# Fitting a nanobody to a Paramecium kinase regulatory subunit

How does a binder cover a hydrophobic patch that is bordered by charges? Nonpolar side chains can shield the patch from water, but nearby charged groups need to stay solvated or find polar partners. That is the problem posed by this site on the cyclin-dependent kinases regulatory subunit from Paramecium, where largely hydrophobic strands lie beside acidic loops.

The binder is a nanobody (VHH). All structures here are predictions, and effects on binding are judged from computed interface scores rather than measured.

Target sequence: MEQNLDEKMYAIDQKQKDKFPLTNQISQDFEDDTHIYRIIRLGRESVRLMQEFKWEKKLLKEEEWRRLRVYQRRGWLHYAIFEKEPYVLLFKRKITKNKRS

Starting nanobody: QVQLVESGGGVVQPGRSLRLSCAASGFTVFLYEMGWYRQAPGKQRELVARIRPVSGKTNYADSVKGRFTISRDNSKNTMYLQMNSLKPEDTAVYYCAAKDPLDIRDLSPHWGQGTQVTVSS

The predicted pose of the binder on its target:
């Protein structure tokens, strides 16, 4: 009788979970004089989607990174790709003159 | 596994310069918040200089502004601290630090072992 099948499947599932975070991780915002920046590390489901779409080397438009379940206010630009870590998205947006909020 | 190795410390006379290096492995320097901290005997560890992920925007402690320059070389995965016009007050153990910007808990920067800088009076 195969007593440990469920435990082996659970262990394999845990290894897959540990490779990528469960959900998207969003950094604190950083800013210079002109832009605000953030980094988003894609979670497991978003990685699967990016692999399915084959977007690892593509600068994504807003509608595209929203399809990866990246949820943030409009105006963020996916502006750079770091090829060694394609599942880390680099975003920026302009600082407006009226930045009371 | 994250590793940070400082080098370049030494004993120098006031007014002279040193360049510290921090060689990193197990992560990408370009994507991490990198910094130099220092600790003099009996004092708390204090921030000296910081370079932000990606953009490379820098910040300096007031006591070192205009004298120290933090930089990084992404091809060598190494951070530097150029220390000019050294003063006896700069005597300390200097540590490089690396923090994953996606770990927003204020708990665990990775630290190097430190390199001693002594500015003789």
């Amino acid at each position: 009788m195969e007593q440990n099948l469920d435990e082996k499947m659970y262990a394999i599932d845990q290894k897959q979970k540990d490779k990528f975070p469960l959900t998207n991780q969003i950094s604190q915002d950083f800013e210079d004089d002109t832009h605000i920046y953030r980094i988003i590390r894609l979670g497991r489901e978003s990685v699967r989607l990016m692999q399915e779409f084959k977007w690892e080397k593509k600068l994504l438009k807003e509608e595209e990174w929203r399809r990866l379940r990246v949820y943030q206010r409009r105006g963020w630009l996916h502006y750079a790709i770091f090829e060694k870590e394609p599942y880390v998205l680099l975003f920026k947006r302009k600082i407006t003159k009226n930045k009371r909020s | 596994q994250v590793q940070l190795v400082e080098s370049g410390g030494g004993v120098v006379q006031p007014g002279r310069s040193l360049r510290l290096s921090c060689a990193a492995s197990g992560f990408t320097v370009f994507l991490y918040e990198m910094g130099w901290y220092r600790q003099a005997p009996g004092k708390q560890r204090e921030l000296v200089a910081r370079i932000r992920p990606v953009s490379g925007k820098t910040n300096y402690a007031d006591s070192v502004k205009g004298r120290f320059t933090i930089s990084r070389d992404n091809s060598k995965n190494t951070m530097y601290l150029q220390m000019n016009s050294l003063k006896p007050e700069d005597t300390a153990v200097y540590y490089c630090a690396a923090k994953d910007p996606l770990d927003i808990r204020d708990l665990s920067p990775h630290w190097g072992q430190g390199t001693q800088v002594t500015v003789s009076s």

Numbering is sequential along each chain and follows no antibody scheme. The nanobody starts with all three binding loops engaged: CDR1 at the target's Phe82 and Glu85, CDR2 at its Phe30, Tyr37 and Ile39, and CDR3 around its Arg41. Each trial mutates the best design so far, called the baseline.

## Trial 1: p.Pro53Ala

Pro53 in CDR2 rests against target Phe30. What happens when alanine replaces its rigid ring?

Result: Predicted binding is essentially unchanged, and the baseline stays. Ala53 still touches target Phe30. Binder Leu31 gains contact with target Ile39 and Val88, while binder Thr28 leaves target Phe82. The ring appears dispensable in this setting.

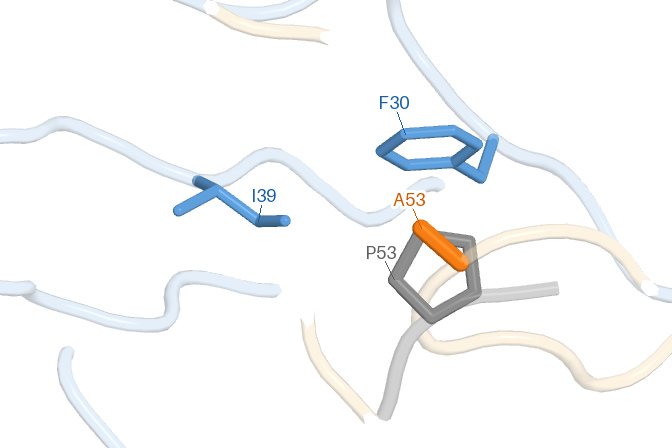
The p.Pro53Ala site, with the old side chain in gray, the new one in orange, and target Phe30 and Ile39 in blue. These views use one predicted model apiece and draw its polar contacts as dashes; the text counts only contacts that most of the models share.

## Trial 2: p.Lys57Arg

Lys57 in CDR2 only grazes the target's acidic Glu31, Asp32 and Asp33. Does arginine, also positive, behave differently?

Result: Predicted binding is much stronger, and this becomes the baseline. Arg57 forms a salt bridge with target Asp33, lies against Asp32 and hydrogen-bonds to the Glu31 backbone. Nearby, binder Ser55 shifts from target Tyr37 to Phe30 and Glu31. Arginine's longer reach and multiple hydrogen-bond donors probably engage this loop where lysine falls short.

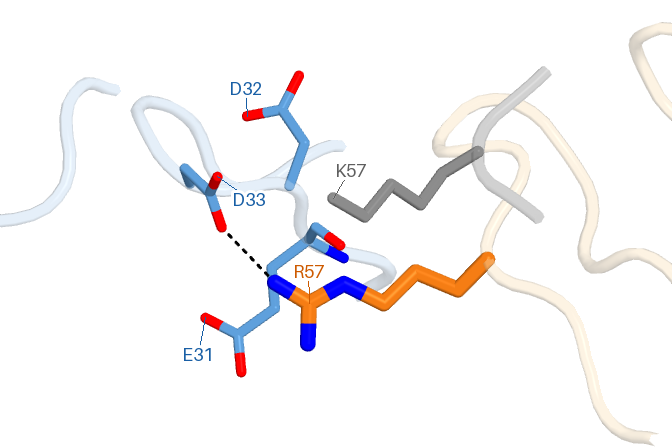
The p.Lys57Arg mutation beside target Glu31, Asp32 and Asp33.

## Trial 3: p.Arg57Tyr

Binder Arg57 now touches all three of those acidic residues. How does a neutral, aromatic tyrosine compare?

Result: The modelled interface deteriorates sharply, so arginine stays. Tyr57 still touches target Asp32 but makes neither the salt bridge nor the backbone hydrogen bond, suggesting that packing alone is insufficient here.

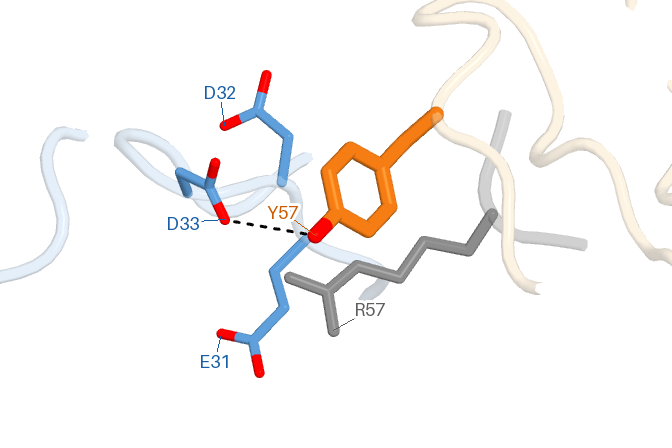
Target Glu31, Asp32 and Asp33 around p.Arg57Tyr.

## Trial 4: p.Ser55Asn

Ser55 in CDR2 sits against target Phe30 and Glu31. What does a somewhat larger polar residue, asparagine, do there?

Result: The mutation is predicted to impair binding greatly and is dropped. Asn55 keeps only target Phe30. Binder Leu31, Pro53 and Val54 lose contact with target Ile39, Phe30 and Tyr37, respectively. The larger amide may alter how the nanobody sits.

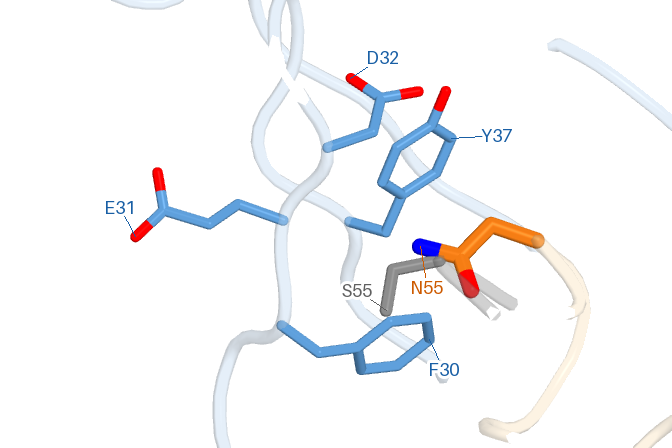
The p.Ser55Asn site with target Phe30, Glu31, Asp32 and Tyr37.

## Trial 5: p.Ser55Trp

Binder Ser55 presents little surface to target Phe30 and Glu31. What if it becomes a broad tryptophan?

Result: This design is far inferior by the score, and serine remains. Trp55 touches both residues, but binder Arg57 loses its salt bridge to target Asp33. Accommodating the ring probably disturbs the neighboring interactions.

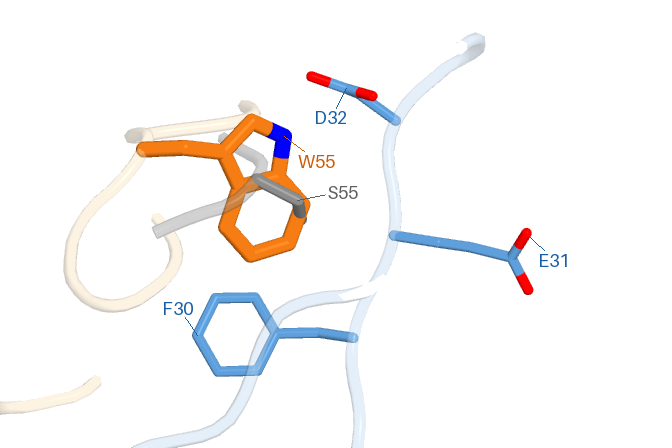
A view of p.Ser55Trp near target Phe30, Glu31 and Asp32.

## Trial 6: p.Leu31Asn

Leu31 in CDR1 contacts the target's hydrophobic Ile39 and Phe82. How does asparagine, similar in size but polar, fare?

Result: Predicted binding is much weaker, so leucine is retained. The nanobody cannot be placed reliably, leaving no new contacts to interpret. A plausible cause is the cost of burying an amide against nonpolar side chains.

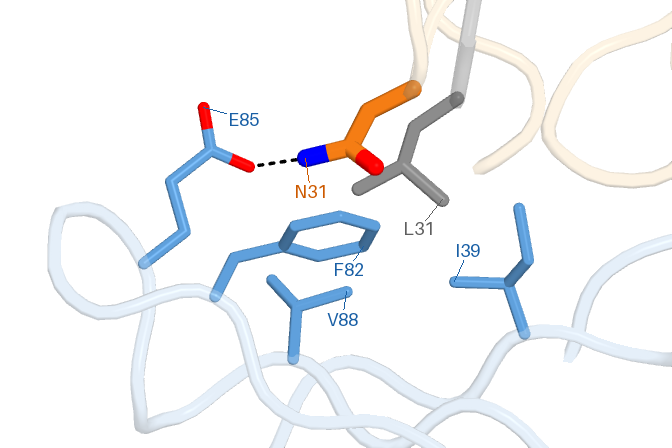
The p.Leu31Asn mutation with target Ile39, Phe82, Glu85 and Val88.

## Trial 7: p.Ser55His

Binder Ser55 offers a small hydroxyl beside target Phe30 and Glu31. What changes with histidine's polar ring?

Result: The modelled interface deteriorates, and the baseline holds. His55 keeps both contacts, adds target Tyr37 and hydrogen-bonds to the Glu31 backbone. However, binder Arg57 loses its own bond to that backbone, and binder Leu31 and Val54 lose some packing. The gains apparently fail to cover the losses.

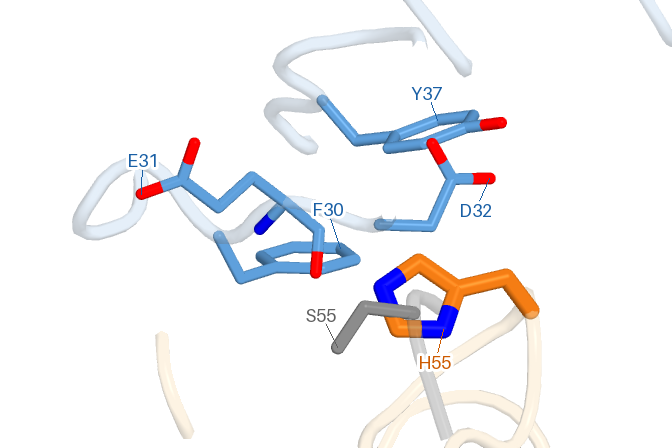
Target Phe30, Glu31, Asp32 and Tyr37 around p.Ser55His.

## Trial 8: p.Val54Trp

Val54 in CDR2 meets Tyr37, Ile39 and Leu90 on the target's strands. How does this hydrophobic surface respond to tryptophan?

Result: The mutation is predicted to impair binding severely and is discarded. No trustworthy bound arrangement emerges. The space that suits valine may simply be too small for a double ring.

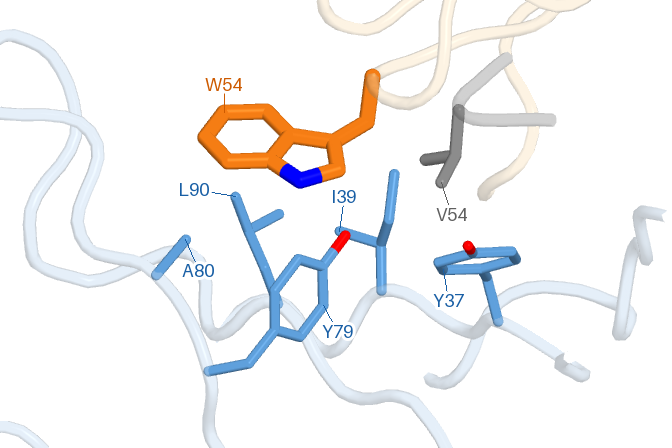
The p.Val54Trp site with target Tyr37, Ile39, Tyr79, Ala80 and Leu90.

## Trial 9: p.Asp100Glu

Asp100 in CDR3 forms a salt bridge with target Arg41. What happens when glutamate carries the same charge one carbon farther out?

Result: Predicted binding is far weaker, so aspartate stays. The complex is too uncertain to assign contacts. The salt bridge may depend on the shorter reach, or aspartate may help shape CDR3.

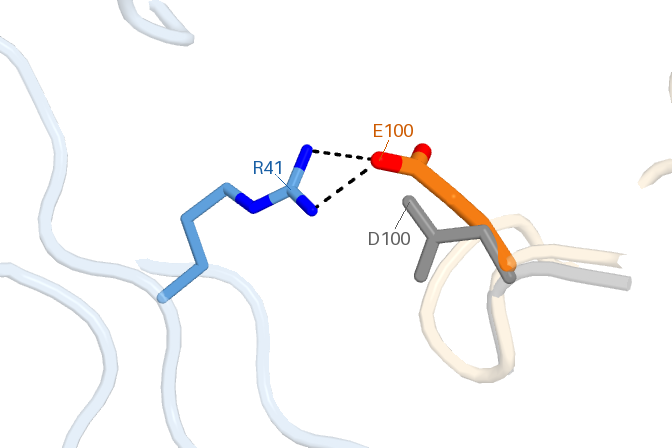
The p.Asp100Glu mutation beside target Arg41.

## Trial 10: p.Thr28His

Thr28 in CDR1 hydrogen-bonds to target Glu85 through both its backbone and its side chain. How does histidine compare?

Result: The design is inferior by the score and is set aside. His28 lies against target Phe82, Lys84 and Glu85, but both hydrogen bonds disappear, as does binder Leu31's contact with target Ile39. Broader packing alone seems not to compensate.

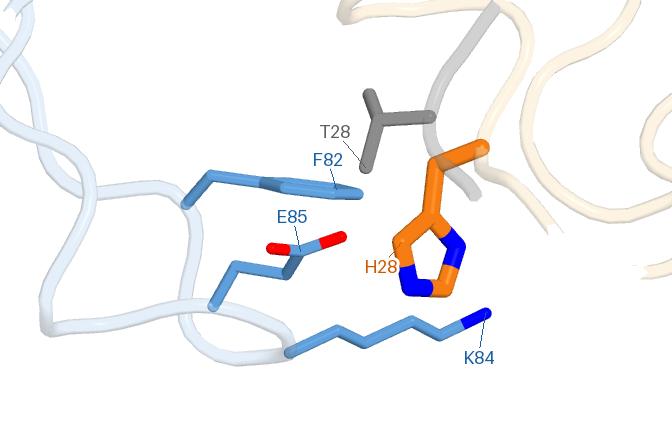
A view of p.Thr28His with target Phe82, Lys84 and Glu85.

## Trial 11: p.Leu31Trp

Binder Leu31 spans target Ile39 and Phe82. What follows from putting the larger, still mostly nonpolar tryptophan there?

Result: Predicted binding is weaker, and leucine remains. Trp31 keeps both contacts, reaches target Val88 and Glu85, and hydrogen-bonds to the latter. Meanwhile, binder Ser55 loses target Phe30 and Glu31, so extra bulk at this position may compromise the fit of CDR2.

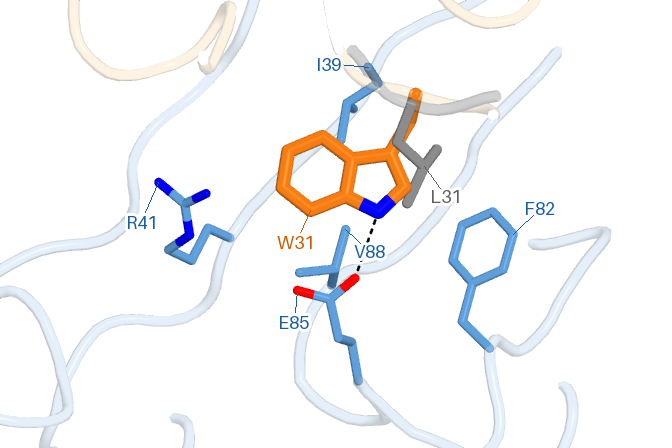
The p.Leu31Trp site among target Ile39, Arg41, Phe82, Glu85 and Val88.

## Trial 12: p.Pro53Ala

Binder Pro53 still touches target Phe30, but the baseline now contains Arg57. What does alanine do in this background?

Result: This time the mutation is predicted to impair binding, and proline is kept. Ala53 maintains its contact, but binder Ser55 loses target Phe30 and Glu31. Those contacts arrived with Arg57, so proline's rigidity may support the newer loop arrangement.

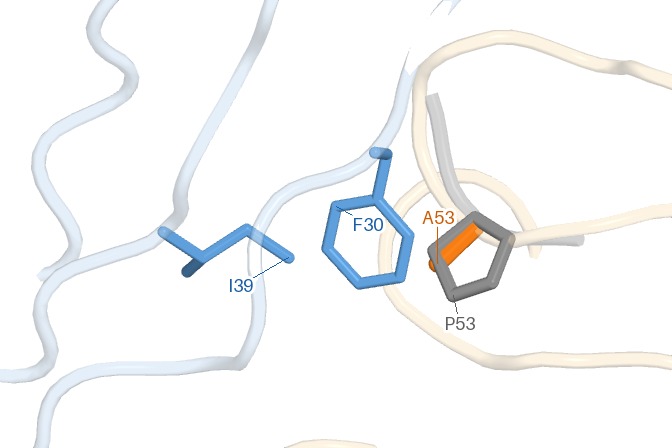
Target Phe30 and Ile39 beside p.Pro53Ala.

## Trial 13: p.Thr28Ala

Binder Thr28 makes its hydrogen bonds with target Glu85. What is the effect of trimming it to alanine?

Result: The modelled interface deteriorates markedly, leaving the baseline in place. Ala28 touches only target Phe82, and binder Leu31 and Ser55 also lose contacts. The likely problem is giving up a polar attachment with little in return.

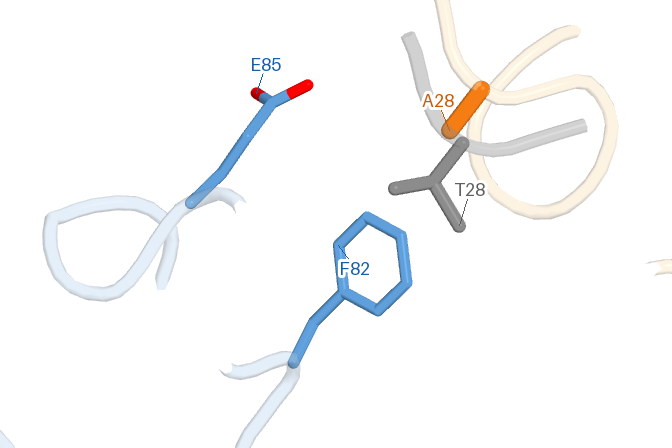
The p.Thr28Ala mutation near target Phe82 and Glu85.

## Trial 14: p.Ser55Asp

Binder Ser55 is a neutral neighbor to target Phe30 and Glu31. What happens when it becomes aspartate?

Result: The variant is far inferior by the score and goes no further. Asp55 merely brushes target Phe30, and binder Arg57 loses its hydrogen bond to the target's Glu31 backbone. Repulsion from the acidic loop probably adds to the cost of a larger side chain.

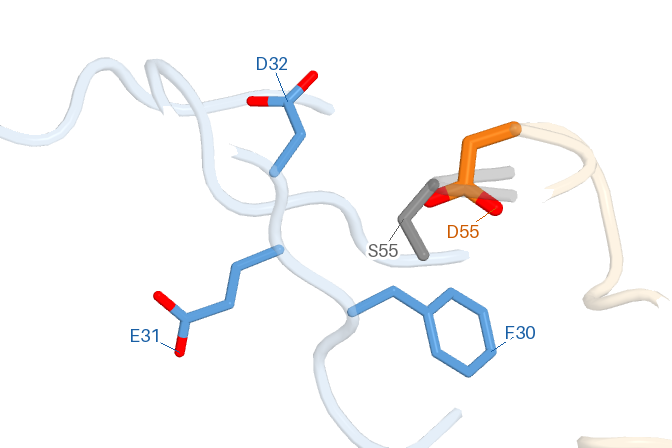
The p.Ser55Asp site with target Phe30, Glu31 and Asp32.

## Trial 15: p.Thr28Tyr

Binder Thr28 reaches target Glu85 with its backbone and a short hydroxyl-bearing side chain. How does tyrosine, whose hydroxyl sits on a ring, fare?

Result: The modelled interface improves, making this the new baseline. Tyr28 gives up the hydrogen bonds to target Glu85, but lies along Phe82, Lys84 and Glu85 and hydrogen-bonds to the Lys84 backbone. Histidine touches the same residues without such a bond, which suggests that the benefit comes from combining packing with a polar attachment.

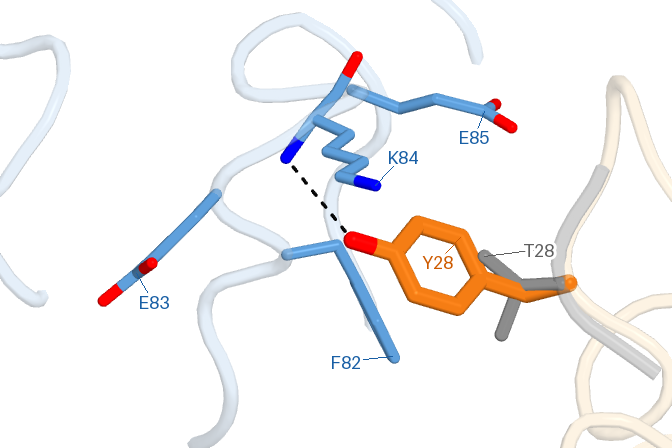
Target Phe82, Glu83, Lys84 and Glu85 around p.Thr28Tyr.

## Trial 16: p.Leu31Ala

With Tyr28 in the binder, its Leu31 still contacts target Ile39 and Phe82. What does shortening this leucine to alanine do?

Result: Predicted binding is much weaker, and the mutation is rejected. The model finds no dependable placement for the nanobody. A methyl group is probably too short to span the two hydrophobic residues.

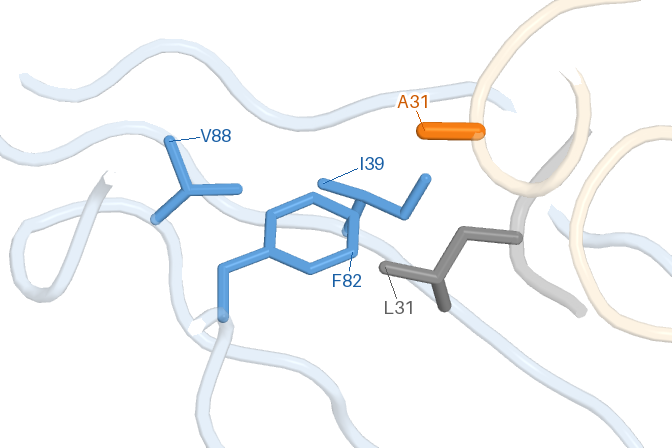
The p.Leu31Ala mutation with target Ile39, Phe82 and Val88.

## The resulting design: p.Thr28Tyr + p.Lys57Arg

The best design overall carries p.Thr28Tyr + p.Lys57Arg. It is far superior to the starting nanobody by the score, and its interface is predicted with confidence.

Final sequence: QVQLVESGGGVVQPGRSLRLSCAASGFYVFLYEMGWYRQAPGKQRELVARIRPVSGRTNYADSVKGRFTISRDNSKNTMYLQMNSLKPEDTAVYYCAAKDPLDIRDLSPHWGQGTQVTVSS

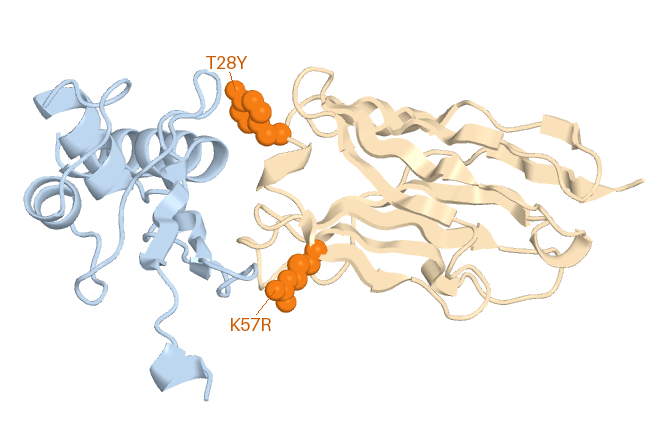
The whole final complex, with the target in pale blue, the binder in pale orange and the mutated side chains as orange spheres.

## What this target wants from a binder

At the target's acidic loops, the predictions favor long side chains that both pack and hydrogen-bond to the backbone. Binder Arg57 does this at target Glu31 to Asp33, adding a salt bridge, and binder Tyr28 does it at target Phe82 to Glu85. Replacements that only pack fare worse at both positions.

Over the hydrophobic patch, they favor moderately sized aliphatic residues: binder Leu31 against target Ile39 and Phe82, and binder Val54 against target Tyr37, Ile39 and Leu90. In CDR2, the small Ser55 outperforms every replacement tried, and Pro53 is preferred to alanine once Arg57 is present. In CDR3, Asp100 suits target Arg41 better than glutamate does. Binder Phe30 touches target Phe82, and binder Leu102 touches target Gln25 to Ser27, Ile39 and Arg41, though neither is tested by mutation.

The predictions argue against extra bulk at binder positions 31, 54 and 55, a small or polar residue at 31, and negative charge at 55. They also caution against judging a mutation by its own new contacts, because a local gain can come with losses elsewhere in the interface.